# Shaping a minibinder against NrdR

The surface we are looking at belongs to the transcriptional repressor NrdR: two helical stretches and the loop that joins them. A 92-residue minibinder covers it with side chains presented mostly from β-strands.

Here is the target: MQCPFCKGSETAVIDSRETENGDTVRRRRTCEDCGKRFTTYERVEGVDLKVIKKDGNQENFDREKIKRGLIKATWKRPVSMLQIELLIEDVEAKLRQRELVEVKSWEIGNLVLNRLKKLDPLSYLLFATVYRDFGELADFEAEIKKLKEN

And here is the starting binder: GKYEFEPIVSIFKRPDRVVVKIPIWVREKGEKKWELVAAVDKERVNGKEYPLYVVNSADDKELEKEARKVIKRAKKKLKKLFKEAVKEVDNQ

The two are predicted to dock like this:
Amino acid sequence: MQCPFCKGSETAVIDSRETENGDTVRRRRTCEDCGKRFTTYERVEGVDLKVIKKDGNQENFDREKIKRGLIKATWKRPVSMLQIELLIEDVEAKLRQRELVEVKSWEIGNLVLNRLKKLDPLSYLLFATVYRDFGELADFEAEIKKLKEN
Amino acid sequence: GKYEFEPIVSIFKRPDRVVVKIPIWVREKGEKKWELVAAVDKERVNGKEYPLYVVNSADDKELEKEARKVIKRAKKKLKKLFKEAVKEVDNQ
């Protein structure tokens, strides 16, 4: 593994431990070129999930798309990037536990919304109005109407 | 460069939680629409301080390179603001 400080290729593992959940291996590494130490995390690469949009089109599951949407929805709220990452990891784990390799876009949206509501109710509302079902801007008007009626 | 960046600071201070966030928005000069390209934040929750978090979502090599410079400055500013926010909460 390349050293992140000097770009040298002579790095060695000096300690390995599983994380609390057992799904990640934490490795402490040393660079034999510059002597600095750093930590890496290894986890199983998940299978590619297909997202079925309301129009029938498919796309690959893209956690970075969800992350960007959450950042936009939570930007002025007391929701940290760590909380966003943990939320996405939990959603991703729930999806990958299923027998199916396909998931409807609204199912992903509901998983995210349910978790976000517990973290910050205002962020939940912002996310619902902008990114409901993660591919359906048409539902955007319905959420705005609900907010205006309250 | 051909890009314009807009970092924006948000600070939340409570005895049980301190969060400092700096989203970084970008557009090409002359364009009207801003896009979120990067962010940095740091938090302390119930006395536990978490490592600084960085996101760089640039999908263009030149944009990514320029965003790194803005992120570096934002990280420096965030560390200062976070220390000040924690000090204010601890002195109440």

The target's loop runs from W75 to S80. Each trial mutates the baseline, meaning the best design so far. Every structure and every effect on binding comes from computation, with no experiment behind it.

## Trial 1: F12L and Y50L

We begin by replacing two binder aromatics with leucine. F12, on strand 1, rests against target K76, R77 and P78; Y50, on strand 4, meets target L82. By the model, this variant is less likely to bind. It has no reliable placement on NrdR. The rings may cover surface that leucine cannot, though we can't separate the two mutations.

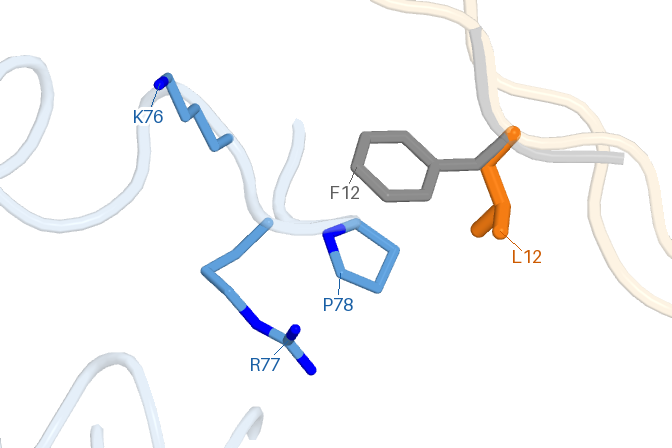
F12L beside target K76, R77 and P78, with the old side chain gray, the new one orange and target residues blue. Each close-up shows one of several predicted models, with close polar atoms joined by dashes; some don't hold up in repeat predictions, and the text doesn't count them.

## Trial 2: D41K and Y53L

Binder D41, on strand 3, touches target S80 and M81 and hydrogen-bonds to the M81 backbone. Y53, on strand 5, contacts target M81 and hydrogen-bonds to E85. The model makes binding less likely for the double mutant, and its position is uncertain. Lysine cannot accept a hydrogen bond as aspartate does, but losing the tyrosine could matter too.

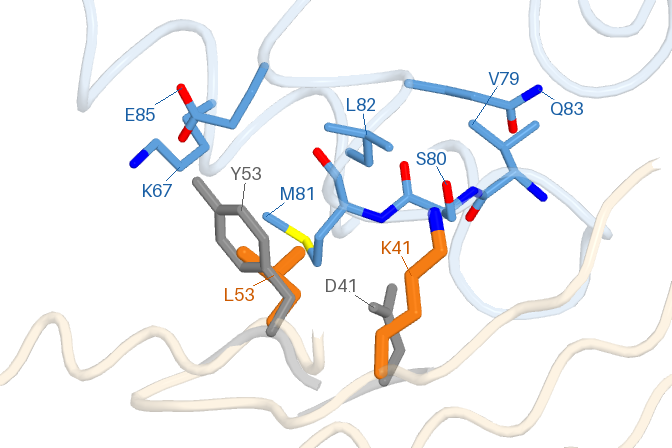
D41K and Y53L near target S80, M81, L82 and E85.

## Trial 3: E43W

Farther along strand 3, E43 lies against target S80 and hydrogen-bonds to it. With tryptophan here, the design is predicted less likely to bind. No convincing complex emerges; perhaps a bulky ring makes a poor partner for a small hydroxyl.

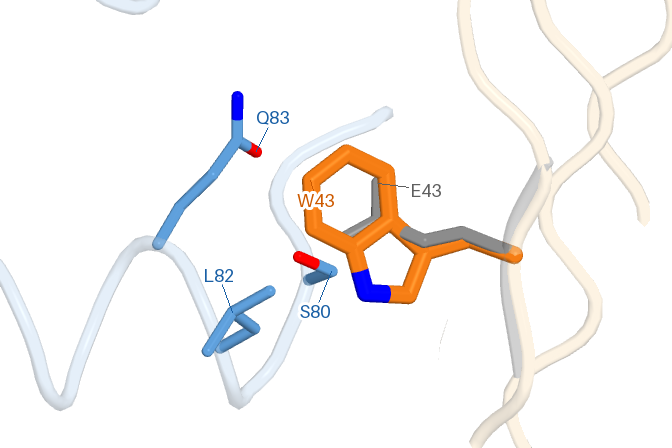
E43W with target S80, L82 and Q83.

## Trial 4: P23S

On strand 2, P23 sits against target W75. Serine lowers the modelled likelihood of binding. We have no trustworthy new contacts to inspect, but proline's nonpolar ring probably suits the indole better than a polar side chain does.

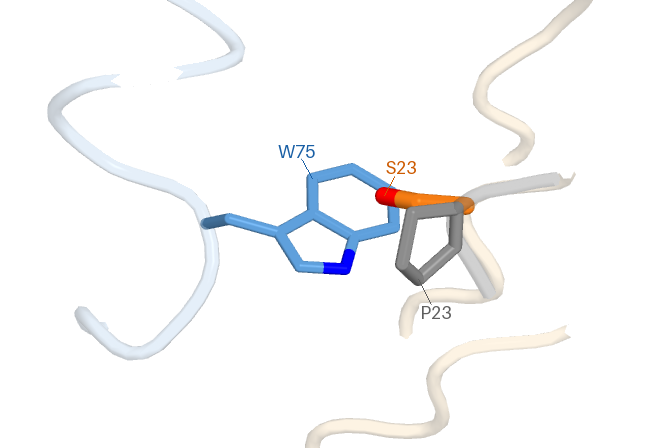
P23S next to target W75.

## Trial 5: V40L

V40, on strand 3, has no consistent contact with NrdR. The model finds the leucine variant about as likely to bind, so we keep valine. Leucine doesn't engage the target either, which plausibly explains the indifference.

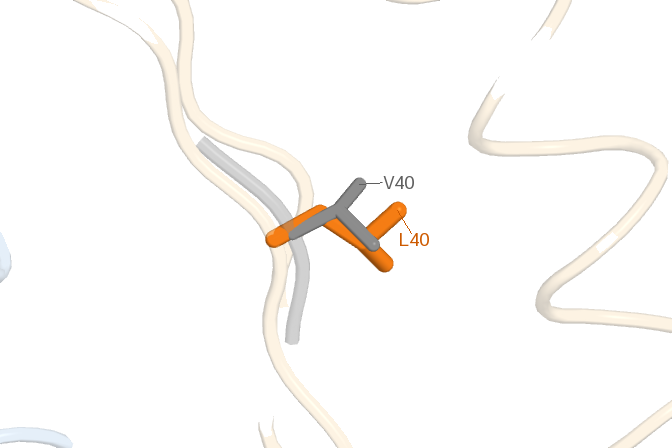
V40L, with no target residue near enough to draw.

## Trial 6: R17A and D41E

R17, on strand 2, hydrogen-bonds to target Q83 and the backbone of P78, while binder D41 holds the target's M81 backbone. Together the mutations leave a design less likely to bind, by the model, and without a dependable pose. Alanine cannot make arginine's bonds, and glutamate may reach too far; either could be responsible.

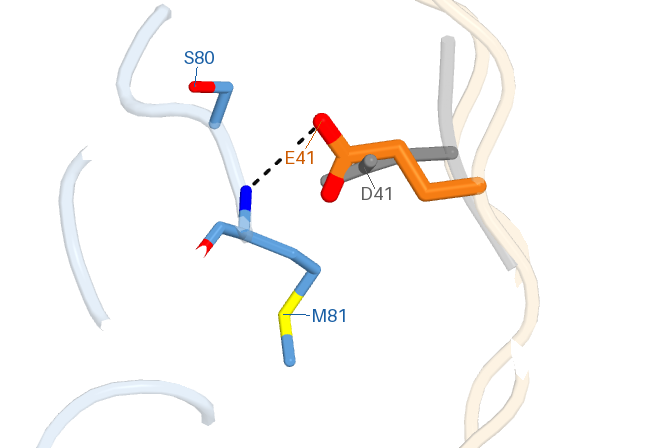
D41E beside target S80 and M81.

## Trial 7: E43H

We return to E43, the partner of target S80, with histidine. Binding becomes less likely in the prediction, and the docking is unclear. Both rings tried here fall short, suggesting that the site prefers glutamate's flexibility or its carboxylate.

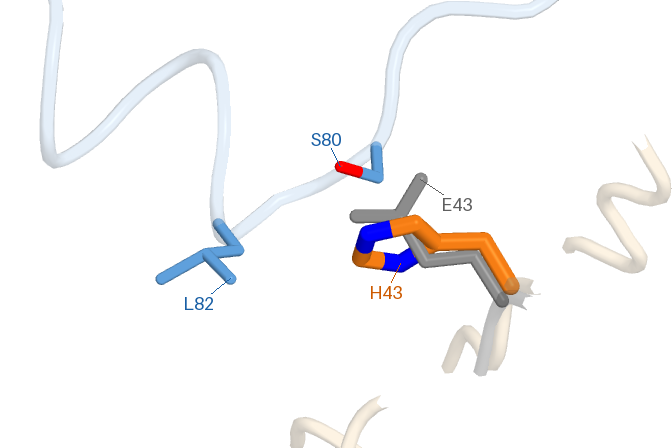
E43H near target S80 and L82.

## Trial 8: S10T

S10, on strand 1, just grazes target W75 and K76. The computed chance of binding is essentially unchanged, and the starting design remains our baseline. Threonine only brushes W75, so its extra methyl seems to find little to do.

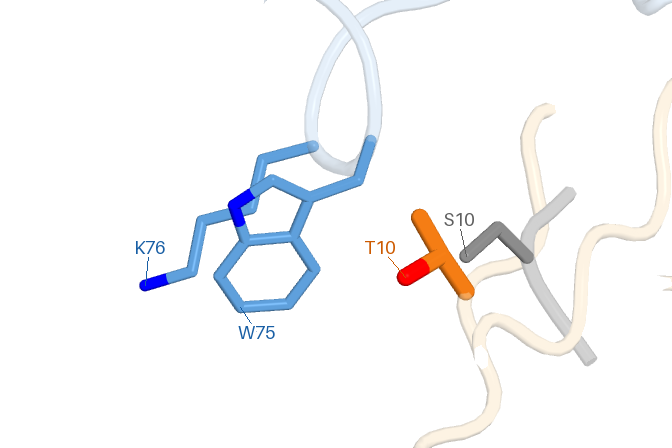
S10T with target W75 and K76.

## Trial 9: I8L

On the same strand, I8 makes only glancing contact with target W75. The model rates its isomer more likely to bind, and I8L enters the baseline. Leucine now settles against W75. Moving the branch one carbon outward probably brings nonpolar surface within reach of the ring.

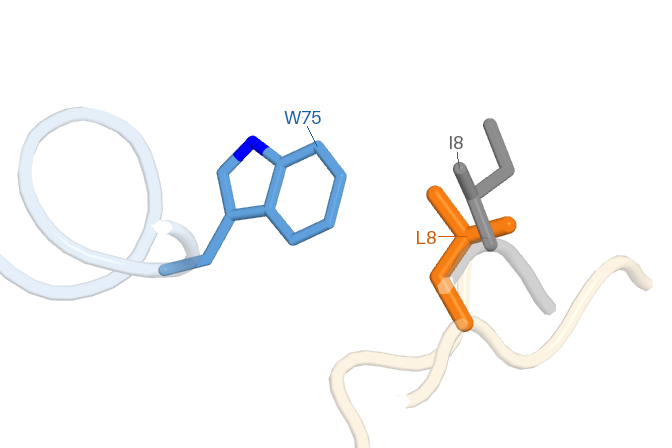
I8L beside target W75.

## Trial 10: D41A

In this baseline, D41 still touches target M81 and hydrogen-bonds to its backbone. Trimmed to alanine, the design is far less likely to bind, by the model. It finds no settled position, plausibly because the carboxylate was pinning strand 3 to the start of the target helix.

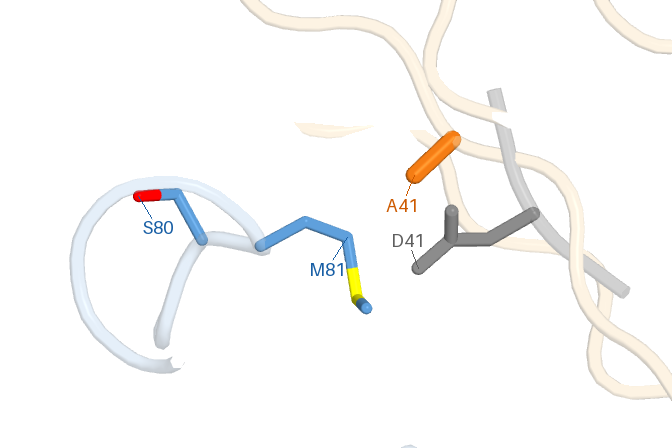
D41A next to target S80 and M81.

## Trial 11: F12Q

F12 currently leans on target P78. Glutamine sharply reduces the predicted likelihood of binding, leaving no credible arrangement of the pair. Aromatic faces often stack well on proline. That could explain both this result and the leucine variant, although F12L was never tried alone.

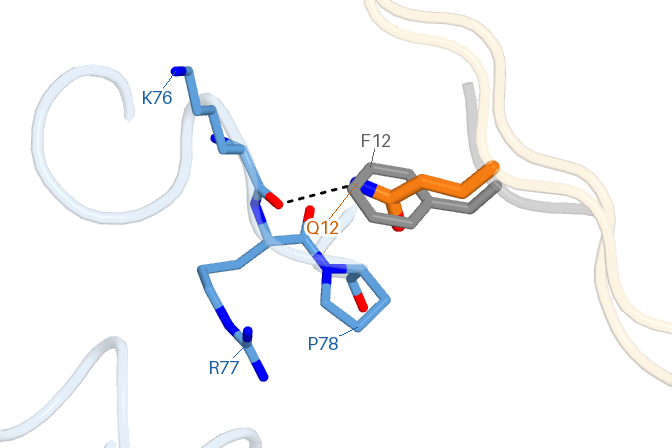
F12Q with target K76, R77 and P78.

## Trial 12: D41V

Now valine replaces D41, the partner of the target's M81 backbone. The model judges binding far less likely and cannot place the binder with confidence. Added nonpolar bulk apparently does not substitute for the hydrogen bond. All four replacements here are consistent with a need for a short acceptor.

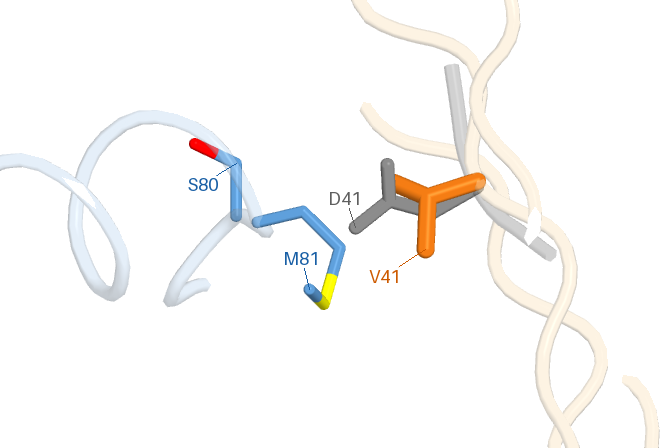
D41V near target S80 and M81.

## Trial 13: V19L and Y53F

V19, on strand 2, scarcely reaches target S80, and Y53 now rests on target M81. This pair is far more likely to bind, by the model, and we carry both forward. L19 fits against target P78 and S80, while F53 covers M81 and L82. Elsewhere, binder W25 gains contact with target W75. Longer reach at 19 and a less polar ring at 53 may tighten the fit, but neither mutation can take the credit alone.

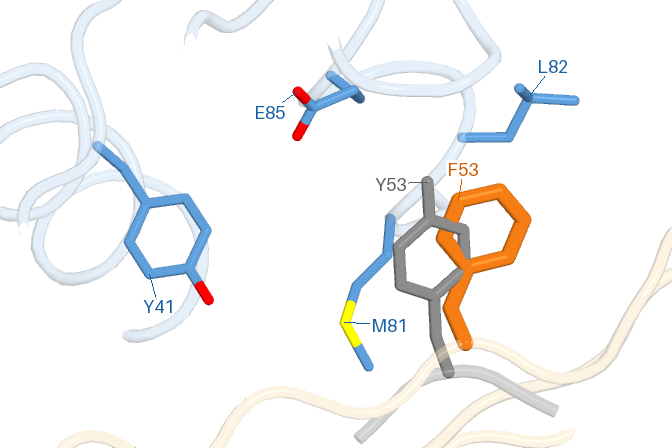
Y53F among target Y41, M81, L82 and E85.

## Trial 14: V55Q

V55, on strand 5, touches target I71 and M81. With glutamine, modelled binding is about as likely as before, so valine stays. Q55 hydrogen-bonds to target E64 and K67 and lies against K67 and I71, but gives up M81. The polar gains may simply offset lost nonpolar contact and the cost of shedding water.

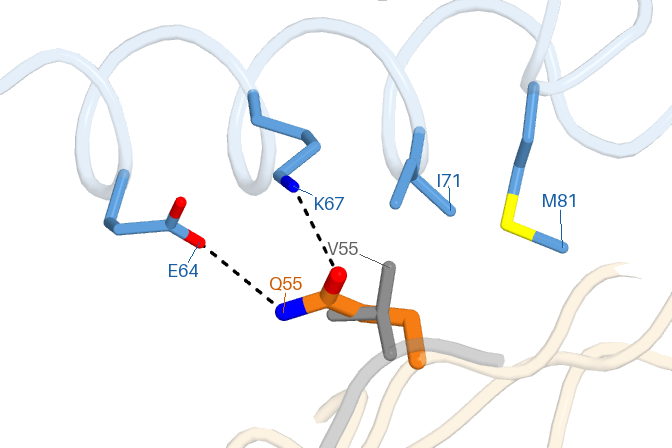
V55Q with target E64, K67, I71 and M81.

## Trial 15: S57F

S57, in a binder loop, contacts target R68. Phenylalanine makes the design more likely to bind in the model, and we keep it. The ring spreads across target K67, R68 and I71, and the backbone of binder L36 gains a hydrogen bond to R68. Lysine and arginine have long hydrocarbon stems, which probably join I71 in offering a nonpolar shelf.

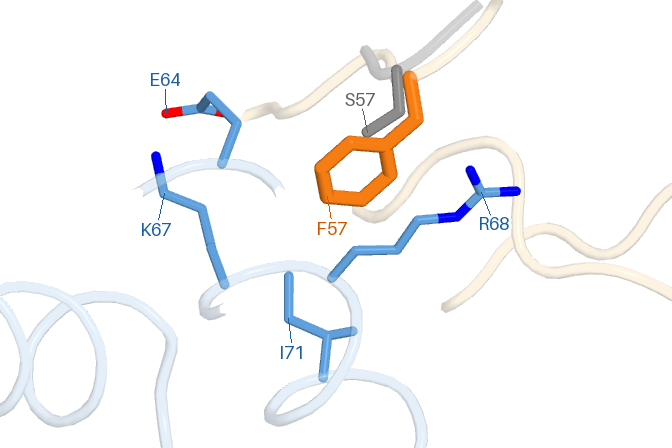
S57F beside target E64, K67, R68 and I71.

## What NrdR wants from a binder

The best design overall carries I8L, V19L, Y53F and S57F. Its interface is confidently predicted, and by the model it is far more likely to bind than the start.

Its sequence is: GKYEFEPLVSIFKRPDRVLVKIPIWVREKGEKKWELVAAVDKERVNGKEYPLFVVNFADDKELEKEARKVIKRAKKKLKKLFKEAVKEVDNQ

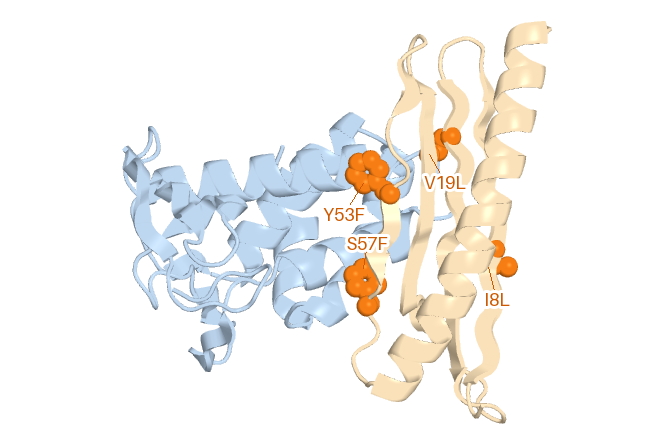
The whole final complex, with the target pale blue, the binder pale orange and side chains that differ from the start as orange spheres.

The predictions favor nonpolar cover for the target's loop: binder L8, P23 and W25 around W75, with L19 and an aromatic F12 at P78. On the helices, they favor a ring at binder position 57 and, as tested alongside L19, phenylalanine at 53.

They also favor well-placed polar partners, above all aspartate at 41 for the target's M81 backbone, along with glutamate at 43 for S80. Binder R17 and K21 hydrogen-bond to the loop's backbone, though neither was tested alone.

By the model, we should avoid nonpolar replacements at 41, rings at 43 and polar side chains at 12 or 23, and expect little from modest swaps at 10 and 40 or from extra hydrogen bonds at 55.